Reshaping a nanobody against an Aquificota UPF0235 protein

The nanobody in this story covers two helical stretches of its target, along with neighboring loops and a bit of strand. One stretch offers a lysine beside small hydrophobic residues, and the other is rich in acidic side chains. The target is the UPF0235 protein DRI91_05080 from an Aquificota bacterium.

The target sequence, which may be a single domain, is: MVSWYREGNRGTIIKVKVIPRSSKPGVQGVEGEYLKVRLKSPPVEGKANRELVEVLAKVLGVSKGQVEIIRGVKGRVKEVMLSGVRPEELEDLA

The 113-residue starting nanobody is: EVQLVESGGGVVQPGGSLRLSCVASRIGYELKVMAWYRQTPGNQRDWLATITSYGGTNYADSVKGRFTVSRDNAKNTVYLQMNSLRPEDTALYYCRDELKDYWGQGTLVTVSS

A model of the two together, with the target as the first chain:
């Protein structure tokens, strides 16, 4: 099974692909092994990473402190730790 | 396309409370990631709160501690409980399906002496 998420030691890890410079930021949906997320910002700036955290926290109903980029800080493809989020809670986004 | 319908707006004095409700017009429409926004004339809509199918919630700092979003799955309804209301809370309040980008018509809340 190719999945866009996996269980981690303190929550769920999701694979995200950022679509930069979008006029309509938000979660686009799952394509292949990635959750695609549209951002206004370019993908390699601190603003883009902060925007990603904010978008994910909003749509998952969690605090920003529960959302941590753990891999791919400077790329469009990222792994994000979601502390306290169970895999079934991701079904809303798929 | 689905229509979201807000209700529960009205006139209340400062310090008062109101509870807003949001339902979908289509029977059986699943309310997944739902949010509340508000808008004053000449401004963009400001996000207030989100609730997920699984009960996760998040709030804008401006309403944290005063507003509570909740849902009742038996009634397929999302609520916004607004406490300790202030004149600056006066606005048109909308619910939104965050993933499908559906909006309601809005319900007016006026907080005044």
């Amino acid at each position: 099974m190719v999945s866009w998420y996996r269980e981690g030691n303190r929550g769920t890890i999701i694979k995200v692909k950022v679509i930069p410079r979008s006029s309509k930021p938000g979660v686009q949906g799952v394509e292949g092994e990635y959750l695609k997320v549209r951002l206004k910002s370019p993908p390699v700036e601190g603003k883009a990473n902060r925007e990603l955290v904010e978008v994910l926290a909003k749509v998952l109903g969690v605090s920003k402190g529960q959302v941590e980029i753990i891999r791919g800080v400077k790329g469009r493809v990222k792994e994000v730790m979601l502390s306290g989020v169970r895999p079934e809670e991701l079904e809303d986004l798929a | 396309e689905v229509q979201l319908v807000e209700s529960g707006g009205g006139v209340v004095q400062p310090g008062g409370s109101l509870r807003l409700s949001c339902v979908a017009s289509r029977i059986g429409y699943e309310l997944k990631v739902m949010a509340w926004y508000r808008q004053t004339p000449g401004n963009q809509r400001d996000w207030l709160a989100t609730i997920t199918s699984y009960g996760g919630t998040n709030y804008a700092d401006s309403v944290k501690g005063r507003f509570t979003v909740s849902r009742d799955n038996a009634k397929n309804t999302v609520y916004l409980q607004m406490n300790s209301l202030r004149p600056e809370d006066t606005a048109l309040y909308y619910c939104r399906d965050e993933l499908k980008d559906y909006w309601g018509q809005g319900t007016l809340v006026t907080v005044s002496s």

Every structure here, and every verdict on whether binding goes up, down or nowhere, is computed rather than measured. Each round mutates the parent, meaning the best nanobody so far, and is compared with it. Residues are numbered sequentially along each chain, without an antibody numbering scheme.

Round 1 makes three mutations in the binder's CDR2 loop: T to Y at position 50, Y to W at 54 and N to D at 58. T50 grazes target K58, Y54 lies against target E88 and E89, and N58 rests on target G61 and hydrogen bonds to the V62 backbone. The computed binding call is a large loss. The variant cannot be placed reliably, so no contacts single out a culprit. The starting design remains the parent.

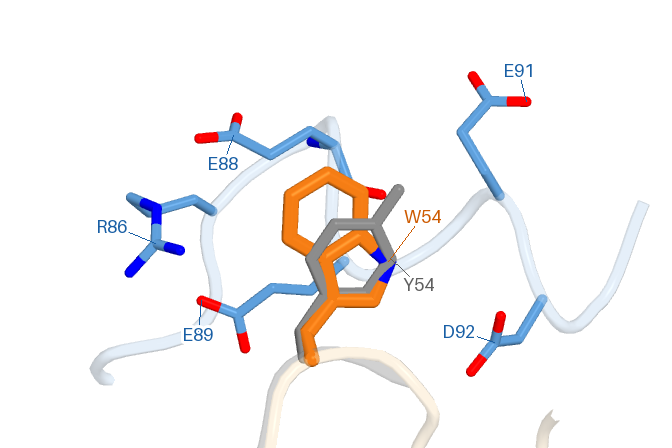
Y to W at position 54, overlaid on the parent's pose near target E88 and E89, with the old side chain gray, the new one orange and target residues blue. Each close-up shows one of several predicted models, with close polar atoms joined by dashes; some don't hold up in repeat predictions, and the text doesn't count them.

Round 2 combines Y to W at position 54 with two CDR3 mutations, E to L at 98 and L to I at 99. Y54 sits on target E88 and E89, E98 only brushes target K58, and L99 leans on target L93. With these in place, predicted binding rises. W54 keeps the tyrosine's contacts, L98 meets target V59, I99 touches target V27 and L93, and binder T50 gains a hydrogen bond to the target's K58 backbone. Better hydrophobic coverage is a plausible reason, though no mutation is tested alone. All three carry forward.

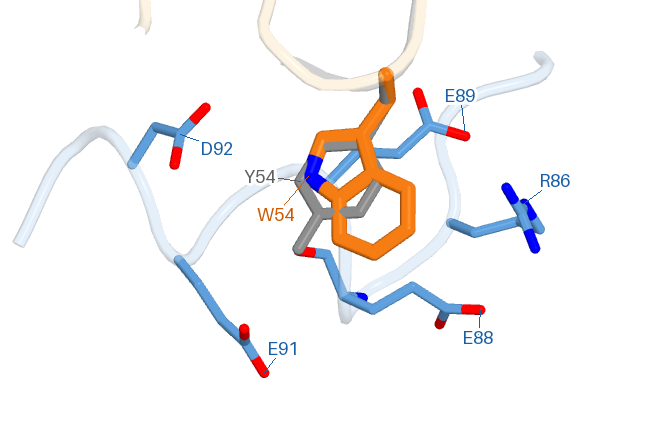
Y to W at position 54, beside target R86, E88, E89 and D92.

Round 3 changes S to R at position 53, where serine hydrogen bonds to target D92. The predicted affinity is improved. R53 forms a salt bridge with that aspartate, although binder V33 loses touch with it. A positive charge likely suits this acidic helix, and the variant becomes the parent.

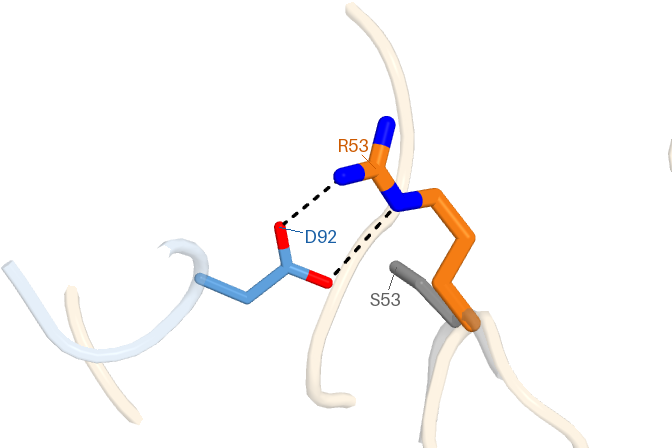
S to R at position 53, with target D92.

Round 4 tries I to Y at position 99, where isoleucine nestles against target V27 and L93. The mutation is a large predicted loss for binding. No dependable bound structure emerges, perhaps because a bulky ring with a polar tip fits poorly in this small hydrophobic spot. I99 stays.

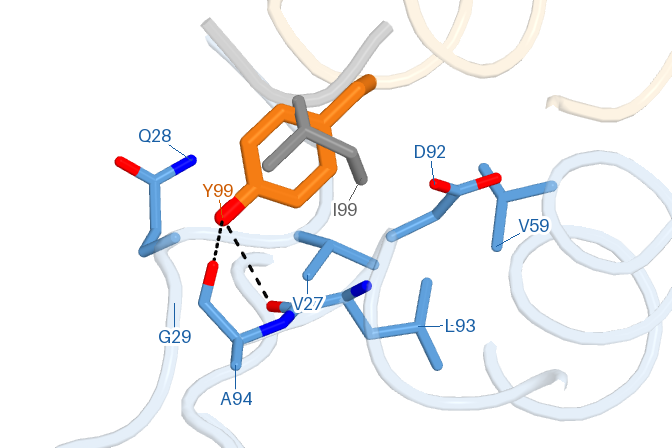
I to Y at position 99, among target V27, V59, D92 and L93.

Round 5 moves to CDR1 with V to F at position 33, a valine that contacts target V59. The modelled binding call is a large loss. The nanobody's placement becomes uncertain, so crowding by the larger ring is only a guess. The parent keeps V33.

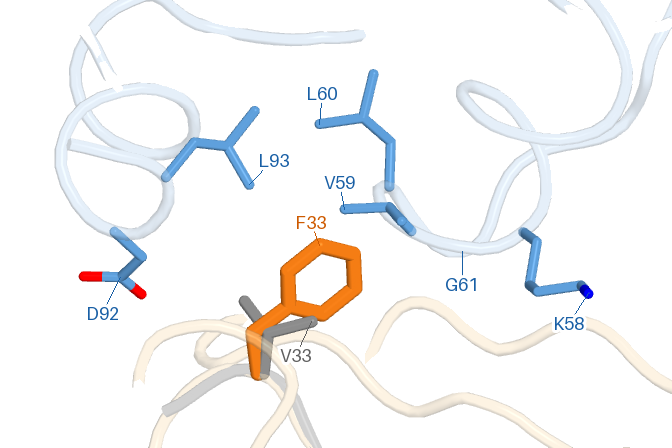
V to F at position 33, overlaid on the parent's pose near target V59, L60 and D92.

Round 6 changes R to Y at position 53, T to N at 57 and K to R at 100. R53 pairs with target D92, T57 shares a backbone hydrogen bond with target G61, and K100 skims target A94. With this trio in place, expected binding falls. N57 preserves the backbone bond, R100 finds no lasting partner, and Y53 hardly reaches target D92. Losing the arginine's salt bridge may be the cost, even though binder K32 forms its own with that aspartate. None is kept.

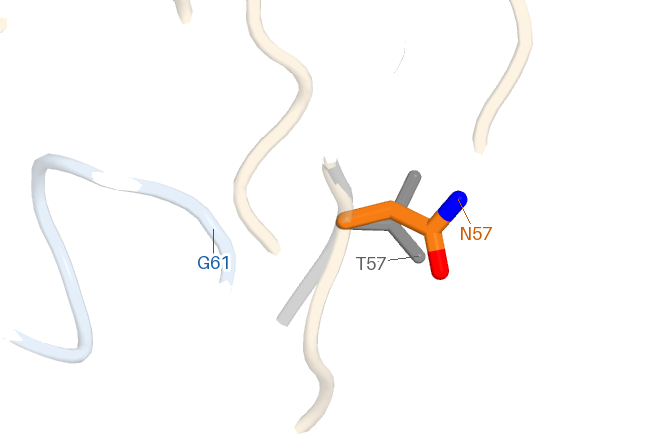
T to N at position 57, next to target G61.

Round 7 brings G to L at position 56, I to K at 99 and D to S at 101. G56 lightly touches target L60 and G61, I99 contacts target V27 and L93, and D101 makes a salt bridge with target K24. Predicted affinity is severely compromised. There is no trustworthy complex to inspect, but putting a charge against hydrophobic residues is one possible cause among several. The parent stands.

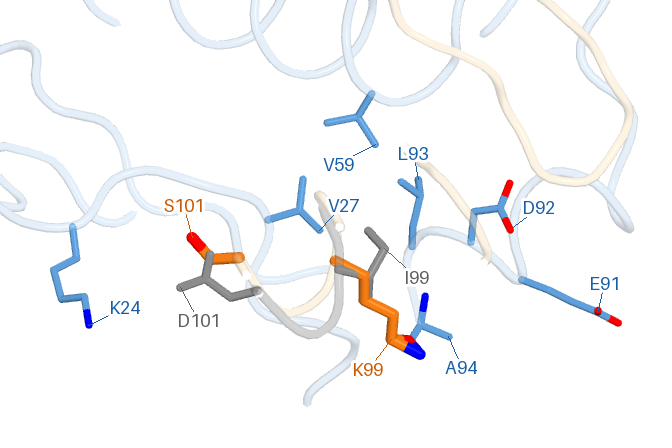
I to K at position 99 and D to S at 101, with target K24, V27 and L93.

Round 8 reverts I to L at position 99, again beside target V27 and L93. The swap is predicted to be binding-neutral. Leucine holds on to target L93 and trades V27 for D92, while binder N58 settles against target V62. Either aliphatic side chain seems to serve, which hints that round 2 owes more to W54, L98 or both. The parent retains I99.

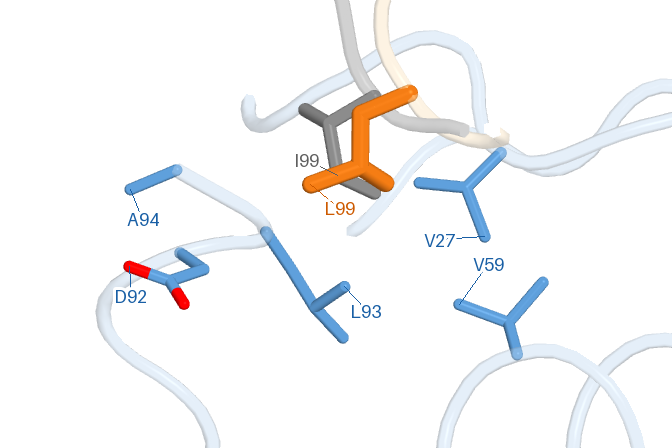
I to L at position 99, near target V27, D92 and L93.

Round 9 pairs G to R at position 56 with N to L at 58. G56 has only glancing contact with target L60 and G61, while N58 lies on target G61 and hydrogen bonds to the backbones of A57 and V62. The computed binding call is a gain. R56 stretches across target G61 and V62, hydrogen bonds to the G84 backbone and forms a salt bridge with E89. L58 also covers target G61 and V62. These contacts apparently outweigh the nearby positive charge of target R86 and the hydrogen bonds lost from binder positions 57 and 58. Both mutations join the parent.

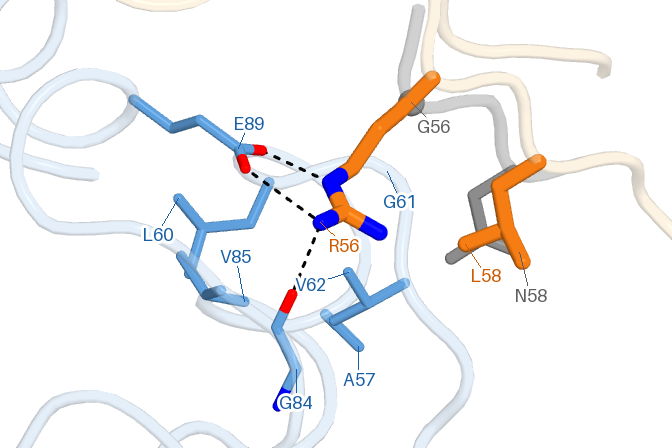
G to R at position 56 and N to L at 58, with target G61, V62, G84 and E89.

Round 10 changes T to I at position 50 and R to K at both 56 and 96. T50 hydrogen bonds to the target's K58 backbone, R56 reaches target G84 and E89, and R96 grazes target P25. With these in place, modelled binding falls. I50 touches target K58 but cannot make the side-chain hydrogen bond, K56 keeps the salt bridge with less packing against target E89, and K96 has no stable contact. Binder I99 also shifts from target V27 to V59, and new polar contacts from binder W54 and D101 seem not to compensate. The cause cannot be isolated, and the set is dropped.

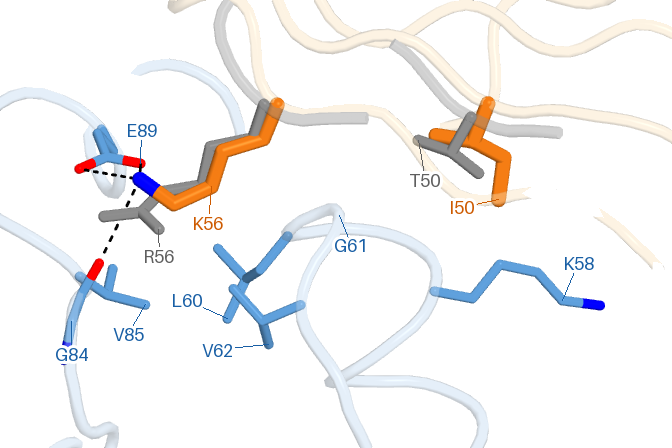
R to K at position 56 and T to I at 50, with target K58, G84 and E89.

Round 11 tries T to S at position 57, which now only brushes target G61. Computed affinity is essentially unaltered. Serine makes the same faint contact, suggesting that threonine's methyl group matters little. Binder W54 gains a hydrogen bond to target D92 without evident benefit, and T57 stays.

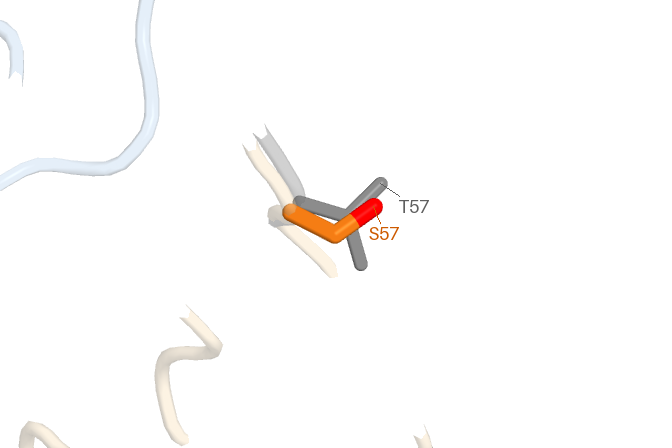
T to S at position 57, with no target residue close enough to draw.

Round 12 changes R to K at position 53, the salt-bridge partner of target D92. The mutation is a predicted loss for binding. Lysine scarcely touches the aspartate, so positive charge alone appears insufficient. Arginine's longer reach and its flat, hydrogen-bonding guanidinium group probably matter, and R53 remains.

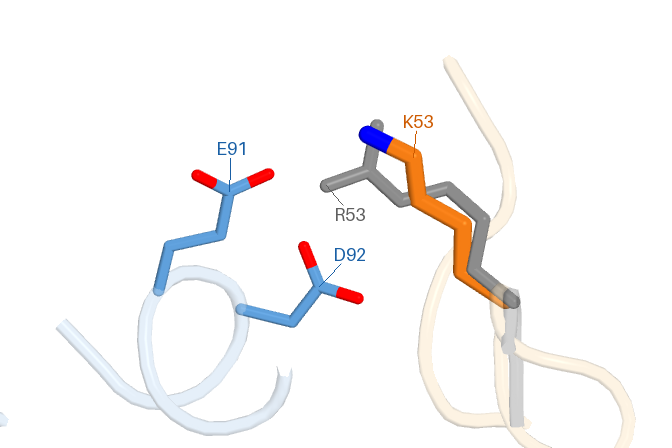
R to K at position 53, beside target E91 and D92.

Round 13 combines T to E at position 50 with W to R at 54. T50 bonds to the target's K58 backbone, and W54 rests on target E88 and E89. The predicted binding call is a large loss. With no reliable arrangement of the two proteins, contacts cannot explain it, though adding a positive charge near the acidic helix is evidently no guarantee. Neither is kept.

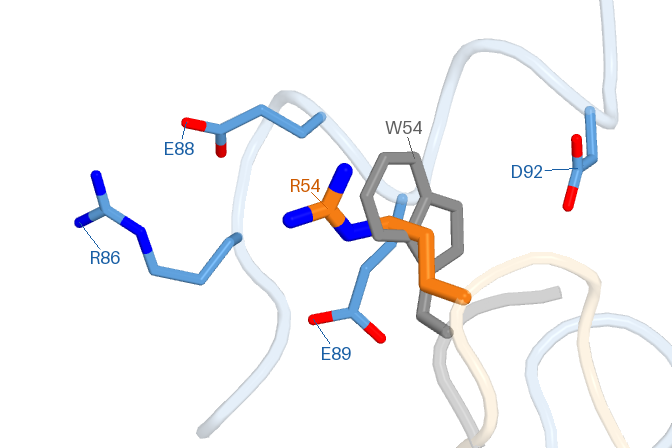
W to R at position 54, near target R86, E88 and E89.

Round 14 lengthens D to E at position 101, which has a salt bridge to target K24. With glutamate in place, expected binding stays about level. E101 pairs with target R38 instead, apparently an even trade. The parent keeps D101.

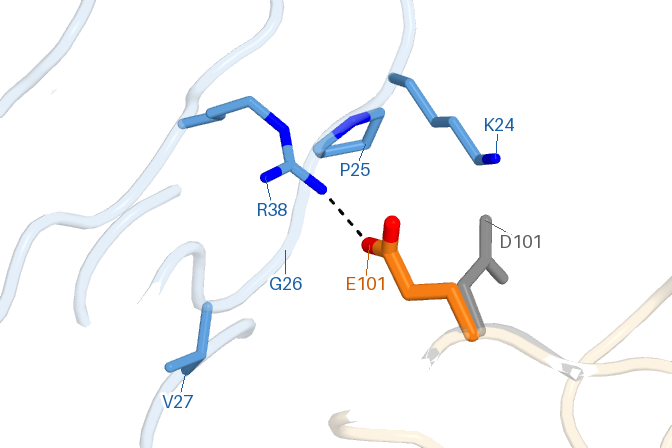
D to E at position 101, with target K24 and R38.

Round 15 makes K to R at position 32 and L to Y at 58. K32 lies against target D92, and L58 against target G61 and V62. Modelled affinity is compromised. R32 keeps the lysine's contact, and Y58 adds target A57 and K58 to the leucine's, so the contacts offer no clear explanation. Both are discarded.

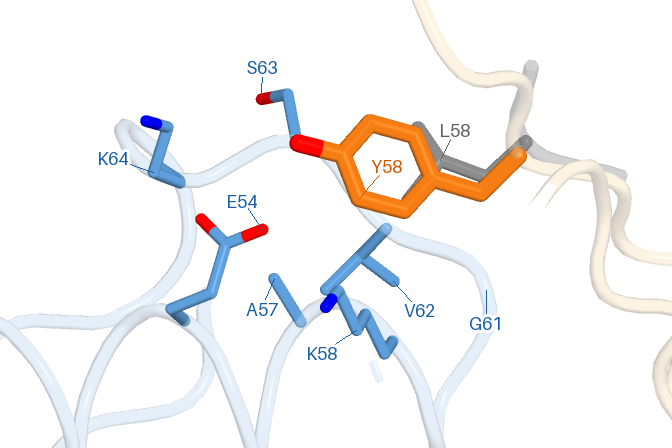
L to Y at position 58, among target A57, K58, G61 and V62.

Round 16 changes R to Y at position 56, L to G at 98 and I to N at 99. R56 pairs with target E89, L98 covers target K58 and V59, and I99 meets target V27 and L93. The combination is a large computed loss for binding. No convincing complex forms, plausibly because a salt-bridging residue and two hydrophobic side chains disappear together. The parent is unchanged.

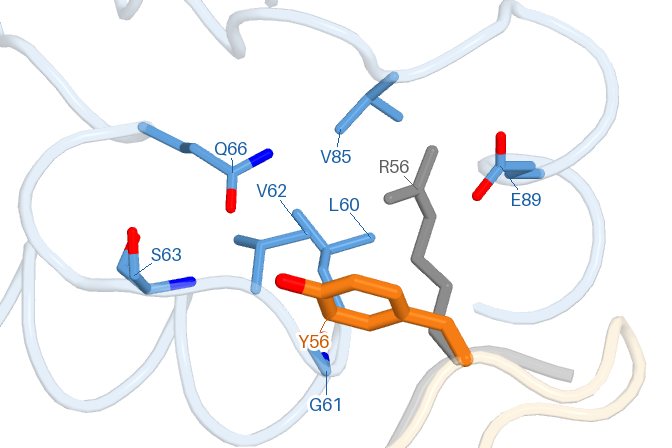
R to Y at position 56, overlaid on the parent's pose near target G61, V62 and E89.

Round 17 tries V to I at position 33 and L to N at 58. V33 touches target V59, and L58 touches target G61 and V62. The computed binding call is no real change. I33 adds contact with target D92, and N58 recovers its hydrogen bond to the target's V62 backbone. Unless the two effects cancel, this points to R56 as the larger contributor in round 9. Neither carries forward.

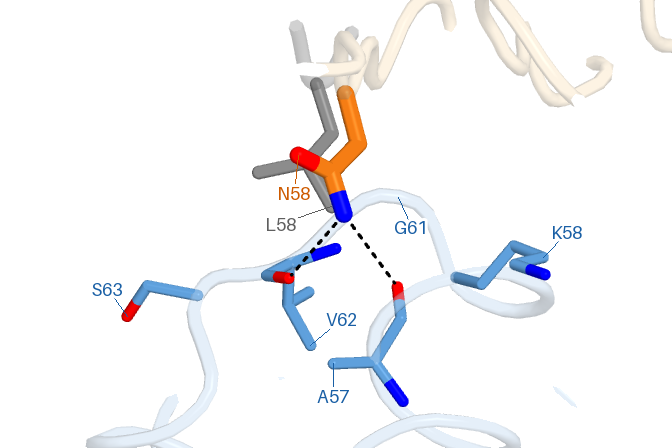
L to N at position 58, beside target A57, G61 and V62.

Round 18 brings W to F at position 54, L to P at 58 and D to K at 101. W54 lies on target E88 and E89, L58 on target G61 and V62, and D101 pairs with target K24. With all three in place, predicted binding falls. F54 keeps its neighbors, but P58 loses target V62, K101 touches target G26 with no salt bridge, and binder T52 leaves target L60. The charge reversal, proline's rigid backbone or the smaller ring could each contribute. The parent stays.

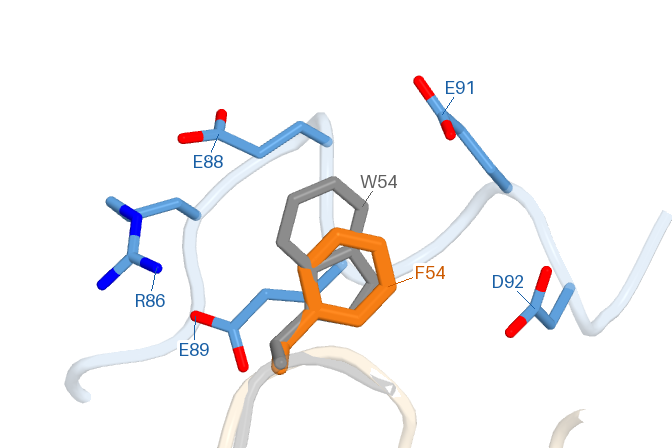
W to F at position 54, near target E88, E89 and D92.

Round 19 changes R to F at position 53, where arginine pairs with target D92. Expected affinity is compromised. Phenylalanine makes only slight contact with the aspartate, and binder K32 takes up a salt bridge there, as in round 6. That substitute seems unable to replace R53, which is retained.

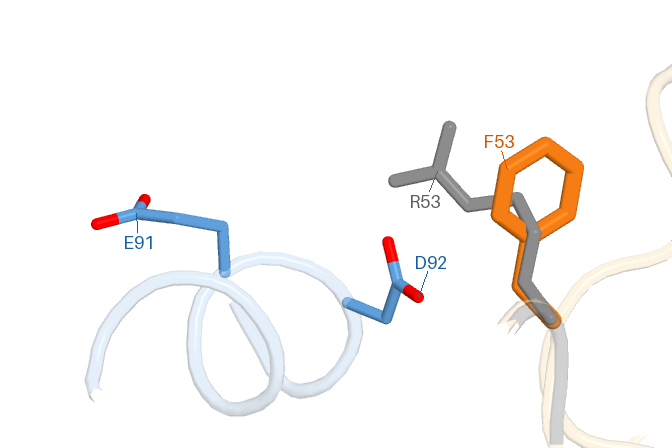
R to F at position 53, with target E91 and D92.

The best design overall comes from round 9 and is predicted to bind far better than the start, with a confidently modelled interface. It carries S to R at position 53, Y to W at 54, G to R at 56, N to L at 58, E to L at 98 and L to I at 99.

Its sequence is: EVQLVESGGGVVQPGGSLRLSCVASRIGYELKVMAWYRQTPGNQRDWLATITRWGRTLYADSVKGRFTVSRDNAKNTVYLQMNSLRPEDTALYYCRDLIKDYWGQGTLVTVSS

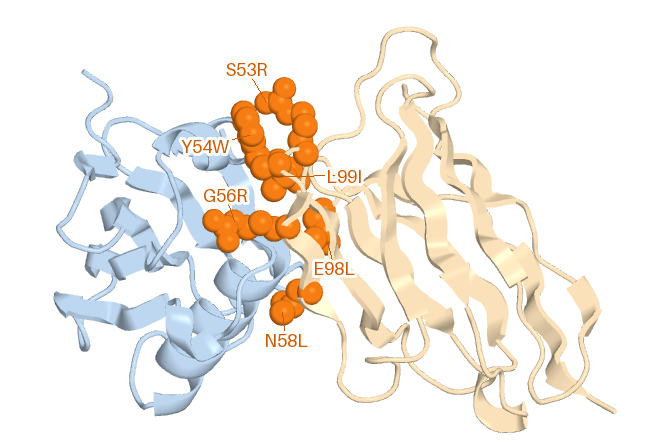
The whole final complex, with the target pale blue, the binder pale orange and side chains that differ from the start as orange spheres.

So what does this target want? At its acidic helix, the predictions favor arginine at binder position 53 for target D92, a large aromatic at 54 against target E88 and E89, and arginine at 56 reaching target E89 and the G84 backbone. The case for R53 is the firmest, since it is tested alone. At the hydrophobic patch of target V27, V59 and L93, they favor medium aliphatic side chains on the binder: valine or isoleucine at 33, leucine at 98, and isoleucine or leucine at 99.

Around that core, binder W47 and T50 hold target K58, T52 meets target L60, and either acidic residue at 101 finds a basic partner. Binder position 57 accepts serine, and 58 appears to accept leucine or asparagine. The predictions argue against aromatic rings at binder positions 33, 53 and 99, and against treating lysine as a stand-in for R53. Less certainly, because these mutations only appear in combinations, they also discourage replacing T50, putting lysine or asparagine at 99, and removing the negative charge at 101.